# Designing a minibinder against a DUF3088 protein

The target is a DUF3088 domain-containing protein from Pseudodesulfovibrio. Its site combines nonpolar side chains from strands and a helix with several charged and polar neighbours.

Target sequence: MKDILFLLRGDFTKDTIGPFYCPDCIALEGILSYFPELREKINVVYVDYDQPRKALVDVLGEENQSCPALVLANPAQAGGLGITVKKSQFRSFLDDQKDILHYLHQIHGTSRAAS

The binder has 72 residues and meets the site mainly through its second helix.

Starting binder sequence: QSSSFSSSGMSNEELREIIEELEEIMEALEEAAEEPKQRSNNEEIEVIYAQLLLAILDTSEAIEILEELIAQ

Predicted structure:
Amino acid sequence: MKDILFLLRGDFTKDTIGPFYCPDCIALEGILSYFPELREKINVVYVDYDQPRKALVDVLGEENQSCPALVLANPAQAGGLGITVKKSQFRSFLDDQKDILHYLHQIHGTSRAAS
Amino acid sequence: QSSSFSSSGMSNEELREIIEELEEIMEALEEAAEEPKQRSNNEEIEVIYAQLLLAILDTSEAIEILEELIAQ
């Protein structure tokens, strides 16, 4: 089973002002650009900026609409990685961009961020 | 083993039959998800795609639960 990565779509407006991009999501887009084979290993879903973000609400509930979010198909794989796994009903997920990048590095062999 | 769940419920053979049906459903969901995955970035299609992915995850979890019951 493949994890589900939710990202904000391209650019967007906020109250008719913009265009903006999501700084946390762009880091994930950068990794997807450097490691395009990752799109065959995870499922990527894009959502628009405005809430309610129906695709996220359907999966994680109204209280968990932040992007990026990684819904874990096999939560046991996140064990022992020093990252924060959250739960919503019966779904385990990551909602911190750095935790998501760390997980992708450990599980799929992507590069890690230089410090 | 004194689990009332296994002694009053279904046989392991009945549980295996349900697993086989769920595996067929999961395959059909995976096939159905291919077209939305490859379509344009339409918000309505992305919602459908996310719903299909969630159904696949739910079906996989149901199979794992049934397999655990058989293993008892």

All structures and binding outcomes here come from computation, not measurement. Each trial edits the incumbent, the best design so far. Target residues are always marked as such; all others belong to the binder.

## The later turns of helix 2 and the preceding loop

Problem 1. What does L57E, in helix 2, do?

Solution. Computed binding goes down. Leucine rests against target I4, A73 and R91, whereas glutamate keeps only target A73. A carboxylate probably suits this partly nonpolar spot poorly.

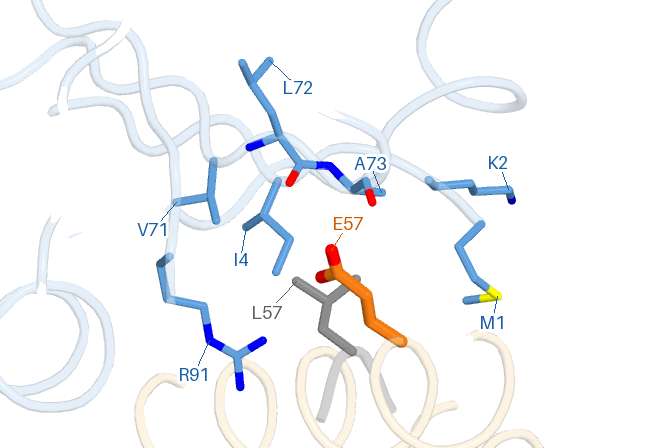
L57E near target I4, A73 and R91, with the old side chain gray, the new one orange and target residues blue. Only one of the repeated predictions is pictured each time, with dashes for its possible hydrogen bonds; the text follows the consensus of the predictions, so the two can differ.

Problem 2. How does L57E fare alongside D58E and E61Q?

Solution. Predicted affinity is far lower, and no reliable pose emerges. The edits alter the leucine packing and both acids that formed salt bridges with target R91, so their effects cannot be separated.

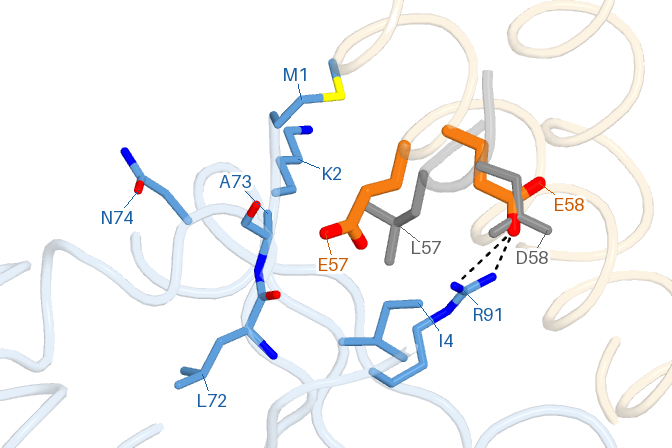
L57E and D58E near target I4, A73 and R91.

Problem 3. What follows from N42W in the loop with L54Q and E61Y in helix 2?

Solution. The variant greatly underperforms in silico and cannot be placed with confidence. N42 only grazed target R9, but L54 lay against target V59 and R91, and E61 paired with that arginine. Losing nonpolar packing or charge pairing could each contribute.

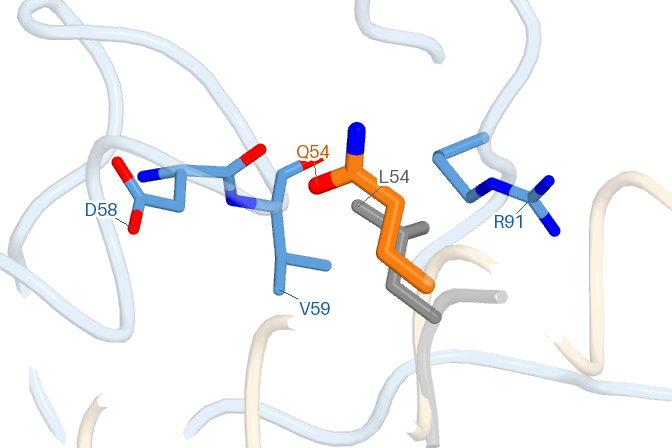
L54Q laid onto the earlier pose, near target D58, V59 and R91.

Problem 4. What about N41D, I56Y and E61Y together?

Solution. Computed binding falls steeply, leaving the pose uncertain. Previously N41 brushed target R9, I56 touched target M1, and E61 bridged to target R91. Two bulky rings may be hard to accommodate, but no edit is isolated.

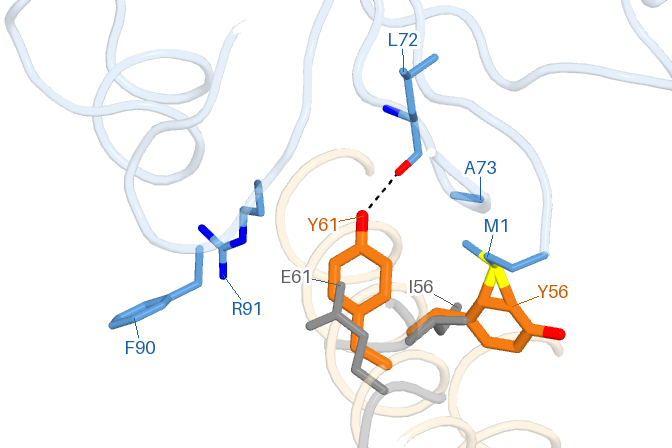
E61Y and I56Y near target M1, F90 and R91.

Problem 5. What does the loop edit N42D do alone?

Solution. Predicted affinity is about the same, and the starting design stays the incumbent. The faint contact with target R9 disappears, and the like-charged binder R39 now lies near that arginine. Position 42 seems to contribute little.

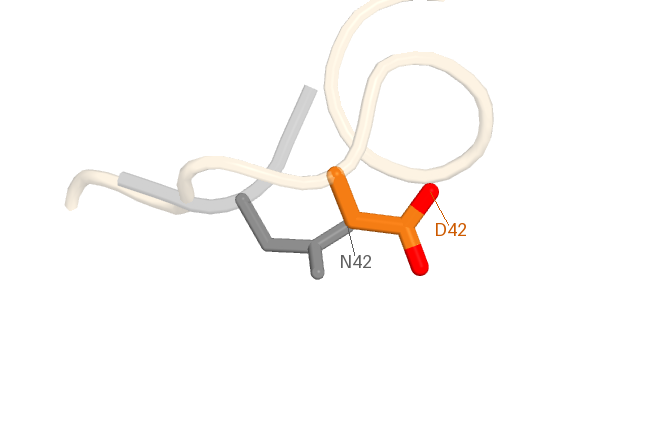
N42D, with no target residue close enough to be drawn.

## The central face of helix 2 and its rim

Problem 6. How does A50D fare?

Solution. It is predicted to weaken binding severely, with no dependable pose. The alanine methyl nestles against target F6 and A55. Aspartate would probably have to shed water there without a compensating charge.

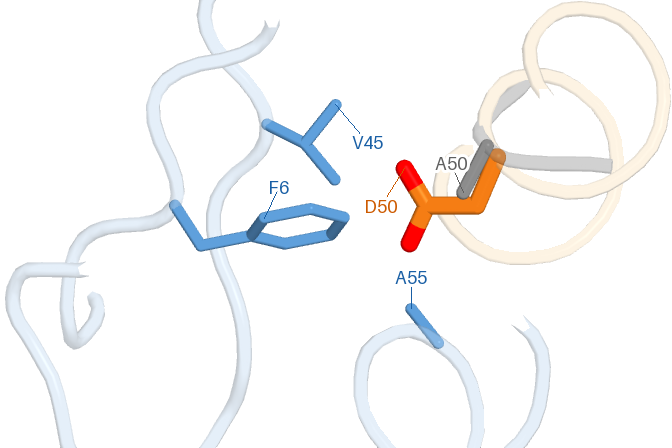
A50D laid onto the earlier pose, near target F6, V45 and A55.

Problem 7. What happens with L53I, an exchange of isomers?

Solution. The variant underperforms in silico. Isoleucine keeps leucine's contacts with target I4 and N43 and adds target V45, but the binder shifts. New contacts form further along the helix, while V47, Y49 and A50 lose their packing against target K54, V45 and F6, respectively. Branching nearer the backbone may change how the whole helix sits.

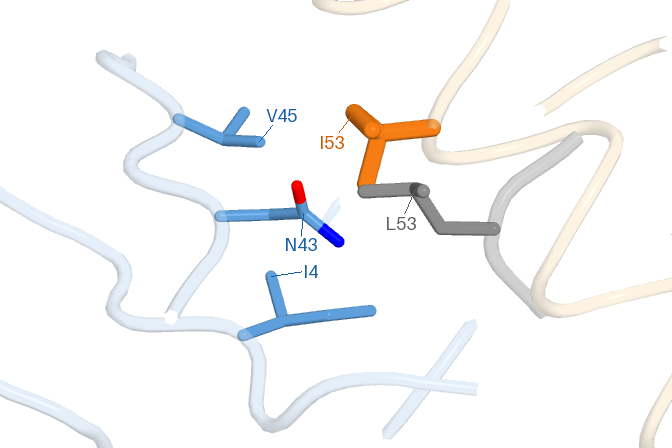
L53I beside target I4, N43 and V45.

Problem 8. What is the effect of the binder edit D58L?

Solution. Computed binding goes up, and this variant becomes the incumbent. The salt bridge with target R91 gives way to a glancing touch. Elsewhere, E43 meets target D48, while E46 contacts target V45 and hydrogen-bonds to the backbone of target Y46. These distant gains may explain what the local contacts do not.

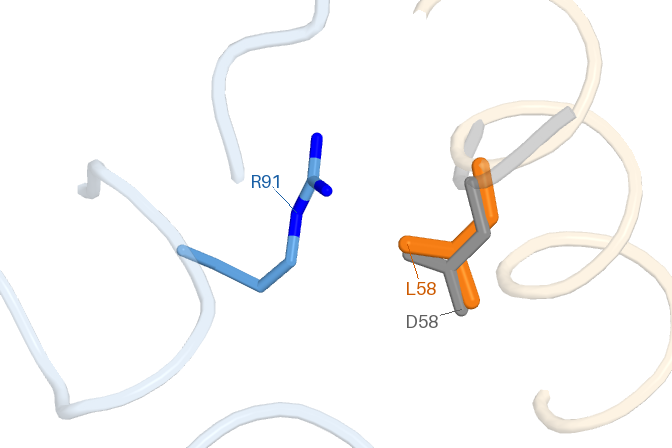
D58L beside target R91.

Problem 9. With L58 carried forward, what does L53N do?

Solution. Predicted affinity is much lower, and the pose is unresolved. Leucine leaned on target I4 and N43; the shorter, polar asparagine probably cannot replace that hydrocarbon surface.

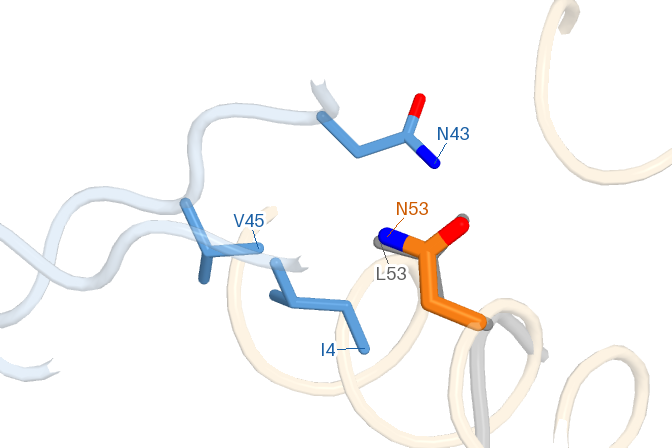
L53N laid onto the earlier pose, near target I4, N43 and V45.

Problem 10. How does Y49E compare with the incumbent?

Solution. It underperforms by a wide margin in silico. Tyrosine hydrogen-bonded to target N43 and covered target V45, whereas glutamate only skims target V44 and V45. New polar contacts appear elsewhere, but the S40 backbone loses its hydrogen bond to target R9. The broad ring appears important for covering this strand.

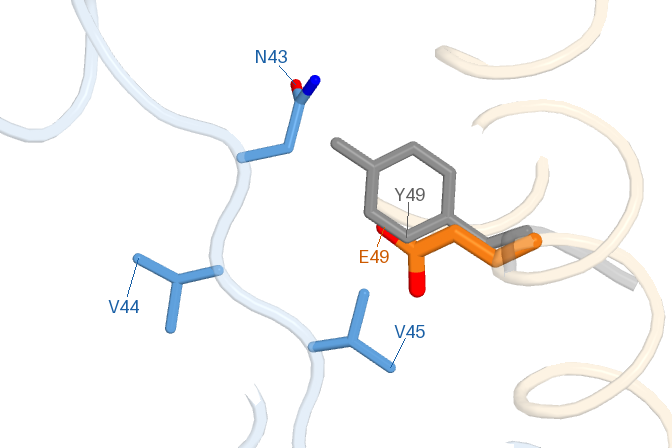
Y49E beside target N43, V44 and V45.

Problem 11. What comes of L54Y?

Solution. The edit is predicted to weaken binding. Tyrosine still contacts target V59 and R91, but V47 leaves target A55 and Y49 loses its hydrogen bond to target N43. The larger side chain may disturb the fit nearby.

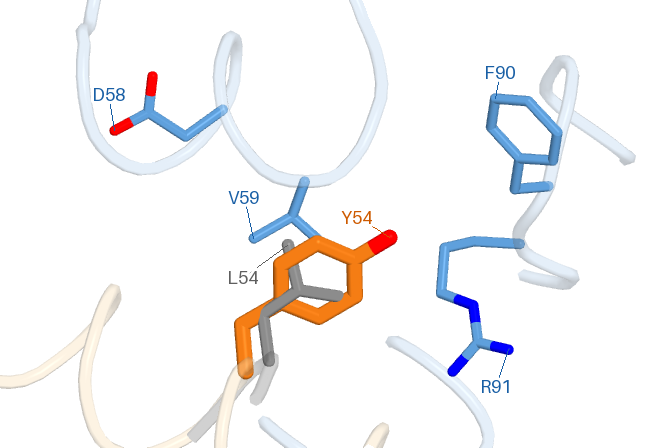
L54Y near target D58, V59, F90 and R91.

## The start of helix 2 and its neighbours

Problem 12. What do E46Q, V47T and the reversal L58D do together?

Solution. Predicted affinity is higher, and all three edits enter the incumbent. Q46 keeps the hydrogen bond to the backbone of target Y46, T47 stays against target K54, and D58 regains its salt bridge with target R91. S40 also settles against target Y46. Removing a negative charge near target D48 may help, though no edit is tested alone.

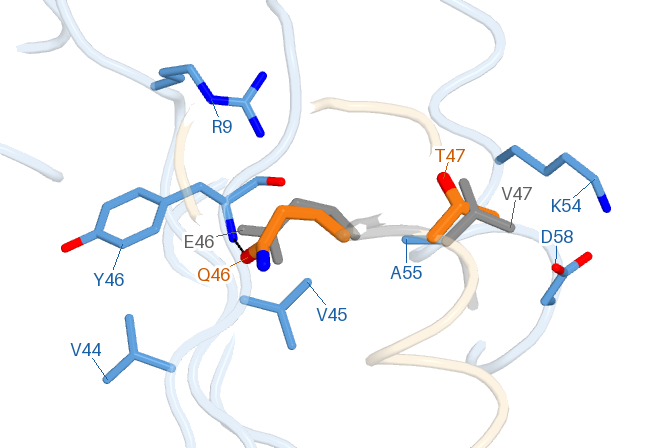
E46Q and V47T near target V45, Y46, K54 and A55.

Problem 13. What does E43G, early in helix 2, change?

Solution. Computed binding holds roughly level, so the incumbent keeps E43. Glutamate lies against target D48 despite their like charges; glycine scarcely reaches target R9 or D48. Lost packing and relieved repulsion may cancel.

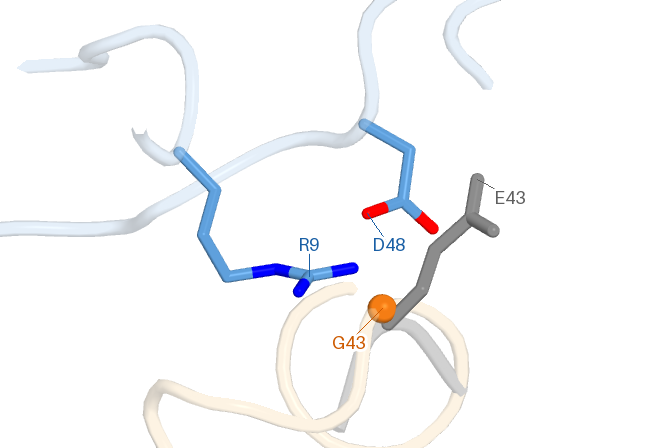
E43G near target R9 and D48.

Problem 14. How do S40D in the loop and Q51K and L53V in the helix fare?

Solution. Together they are predicted to weaken binding greatly. Position 40 lets go of target R9 and Y46, and position 51 loses its hydrogen bond to target D58. Valine touches target I4, N43 and V45, but the binder moves and Q46 loses its bond to target Y46. The shift recalls L53I, although any of the three edits could contribute.

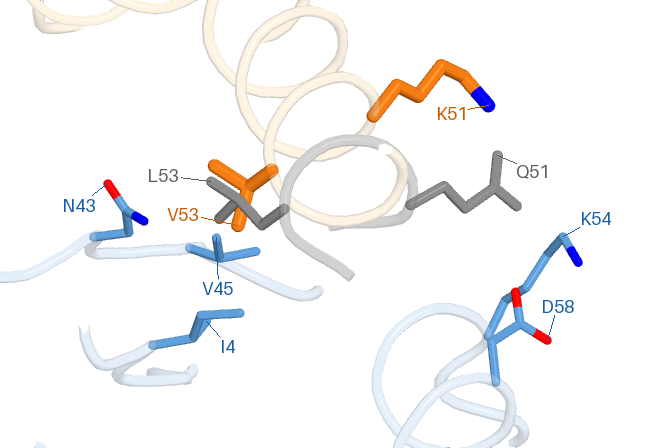
L53V and Q51K near target I4, N43, V45, K54 and D58.

Problem 15. What about S40Y, Q51K and L57F?

Solution. Computed binding drops sharply. Y40 retains serine's contacts, K51 forms a salt bridge with target D58, and F57 adds target M1, K2, V71 and L72 to leucine's partners. The contacts do not explain the result, a reminder that touching more of the target guarantees nothing.

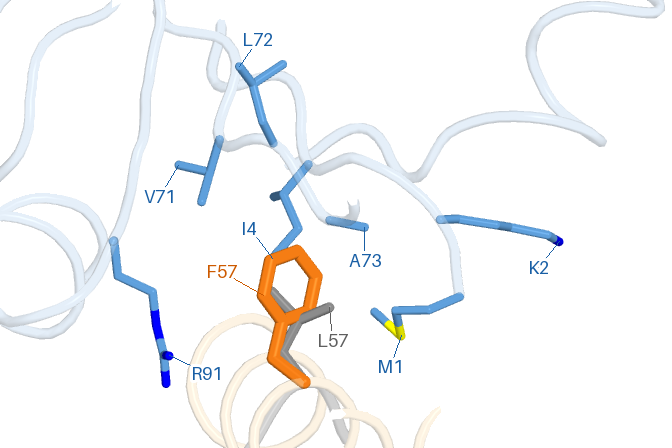
L57F among target M1, K2, I4, V71, L72, A73 and R91.

Problem 16. What does N41R do in the loop?

Solution. Predicted affinity is far lower. Either residue makes only slight contact with target R9, but S40 now loses its packing against target Y46. Positive charge near the target arginine may displace the loop, though the contacts give limited evidence.

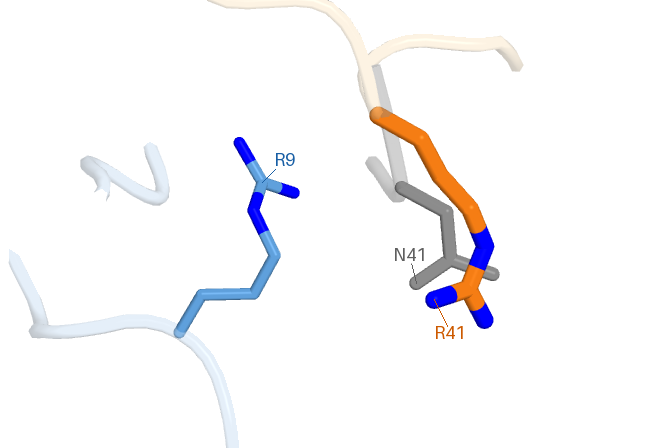
N41R near target R9.

## Along the binding face of helix 2

Problem 17. What is the effect of L57N?

Solution. The variant outperforms the incumbent in silico and replaces it. Asparagine trades packing against target I4, A73 and R91 for contact with target M1 and a hydrogen bond to the backbone of target K2. L54 now reaches target I4, although Y49 loses its bond to target N43 and A50 leaves target A55. Unlike the glutamate tried earlier, this amide is neutral and can donate a hydrogen bond, which may explain their opposite outcomes.

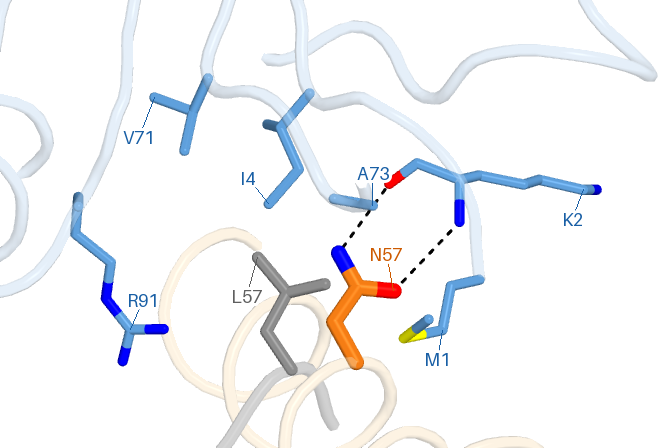
L57N near target M1, K2, I4 and A73.

Problem 18. With N57 in place, how does the binder edit D58R fare?

Solution. Computed binding goes down a long way. A salt bridge with target R91 becomes a close approach of two positive charges. Repulsion is the likely cause, even though E61 now pairs with that target arginine.

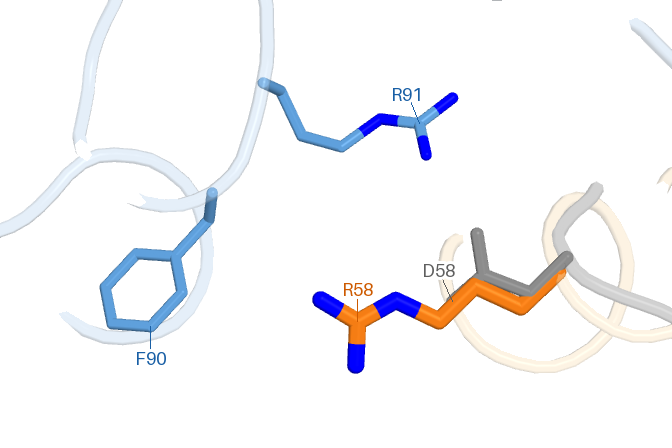
D58R near target F90 and R91.

Problem 19. What does A50Y do?

Solution. It heavily underperforms in silico, and no trustworthy pose is found. Alanine fits against target F6 and V45, where there is probably too little room for a ring.

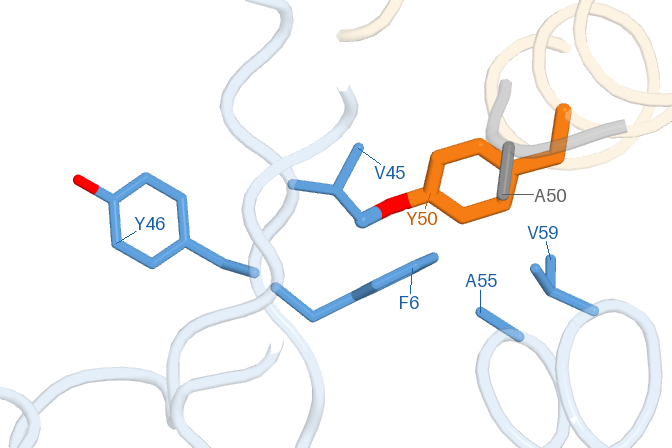
A50Y near target F6, V45, A55 and V59.

## What this target wants from a binder

The best design comes from trial 17. It differs from the start by E46Q, V47T and L57N, with far higher predicted affinity and a confidently modelled interface.

Final binder sequence: QSSSFSSSGMSNEELREIIEELEEIMEALEEAAEEPKQRSNNEEIQTIYAQLLLAINDTSEAIEILEELIAQ

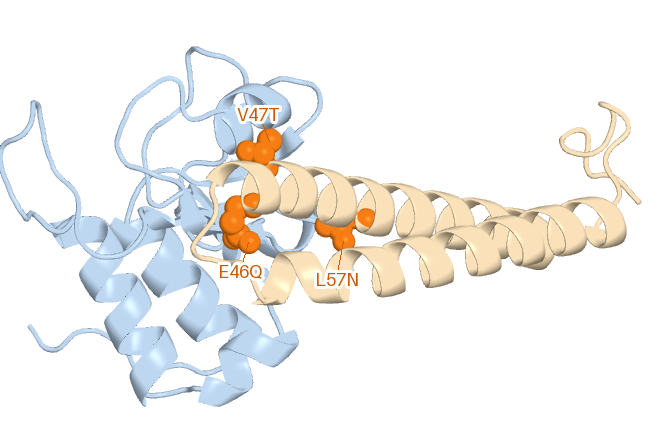
The final complex, with the target pale blue, the binder pale orange and side chains that differ from the start as orange spheres.

The predictions favor a helix with a closely fitted nonpolar centre: aromatic Y49 over target V45, small A50 against target F6, L53 against target I4, and L54 against target I4, V59 and R91. They disfavor an acid at 49, an acid or bulky ring at 50, asparagine or branching near the backbone at 53, and tyrosine at 54.

On either side, they favor neutral amides that hydrogen-bond to the target's backbone: Q46, which arrived together with T47, at target Y46, and N57 at target K2. Glutamate at 57 is disfavored.

At the rim, position 58 accepts aspartate or leucine beside target R91, and the S40 backbone links the loop to target R9. Positions 42 and 43 tolerate the single edits tried. The predictions argue against arginine at 41 or 58, each of which lies near an arginine of the target.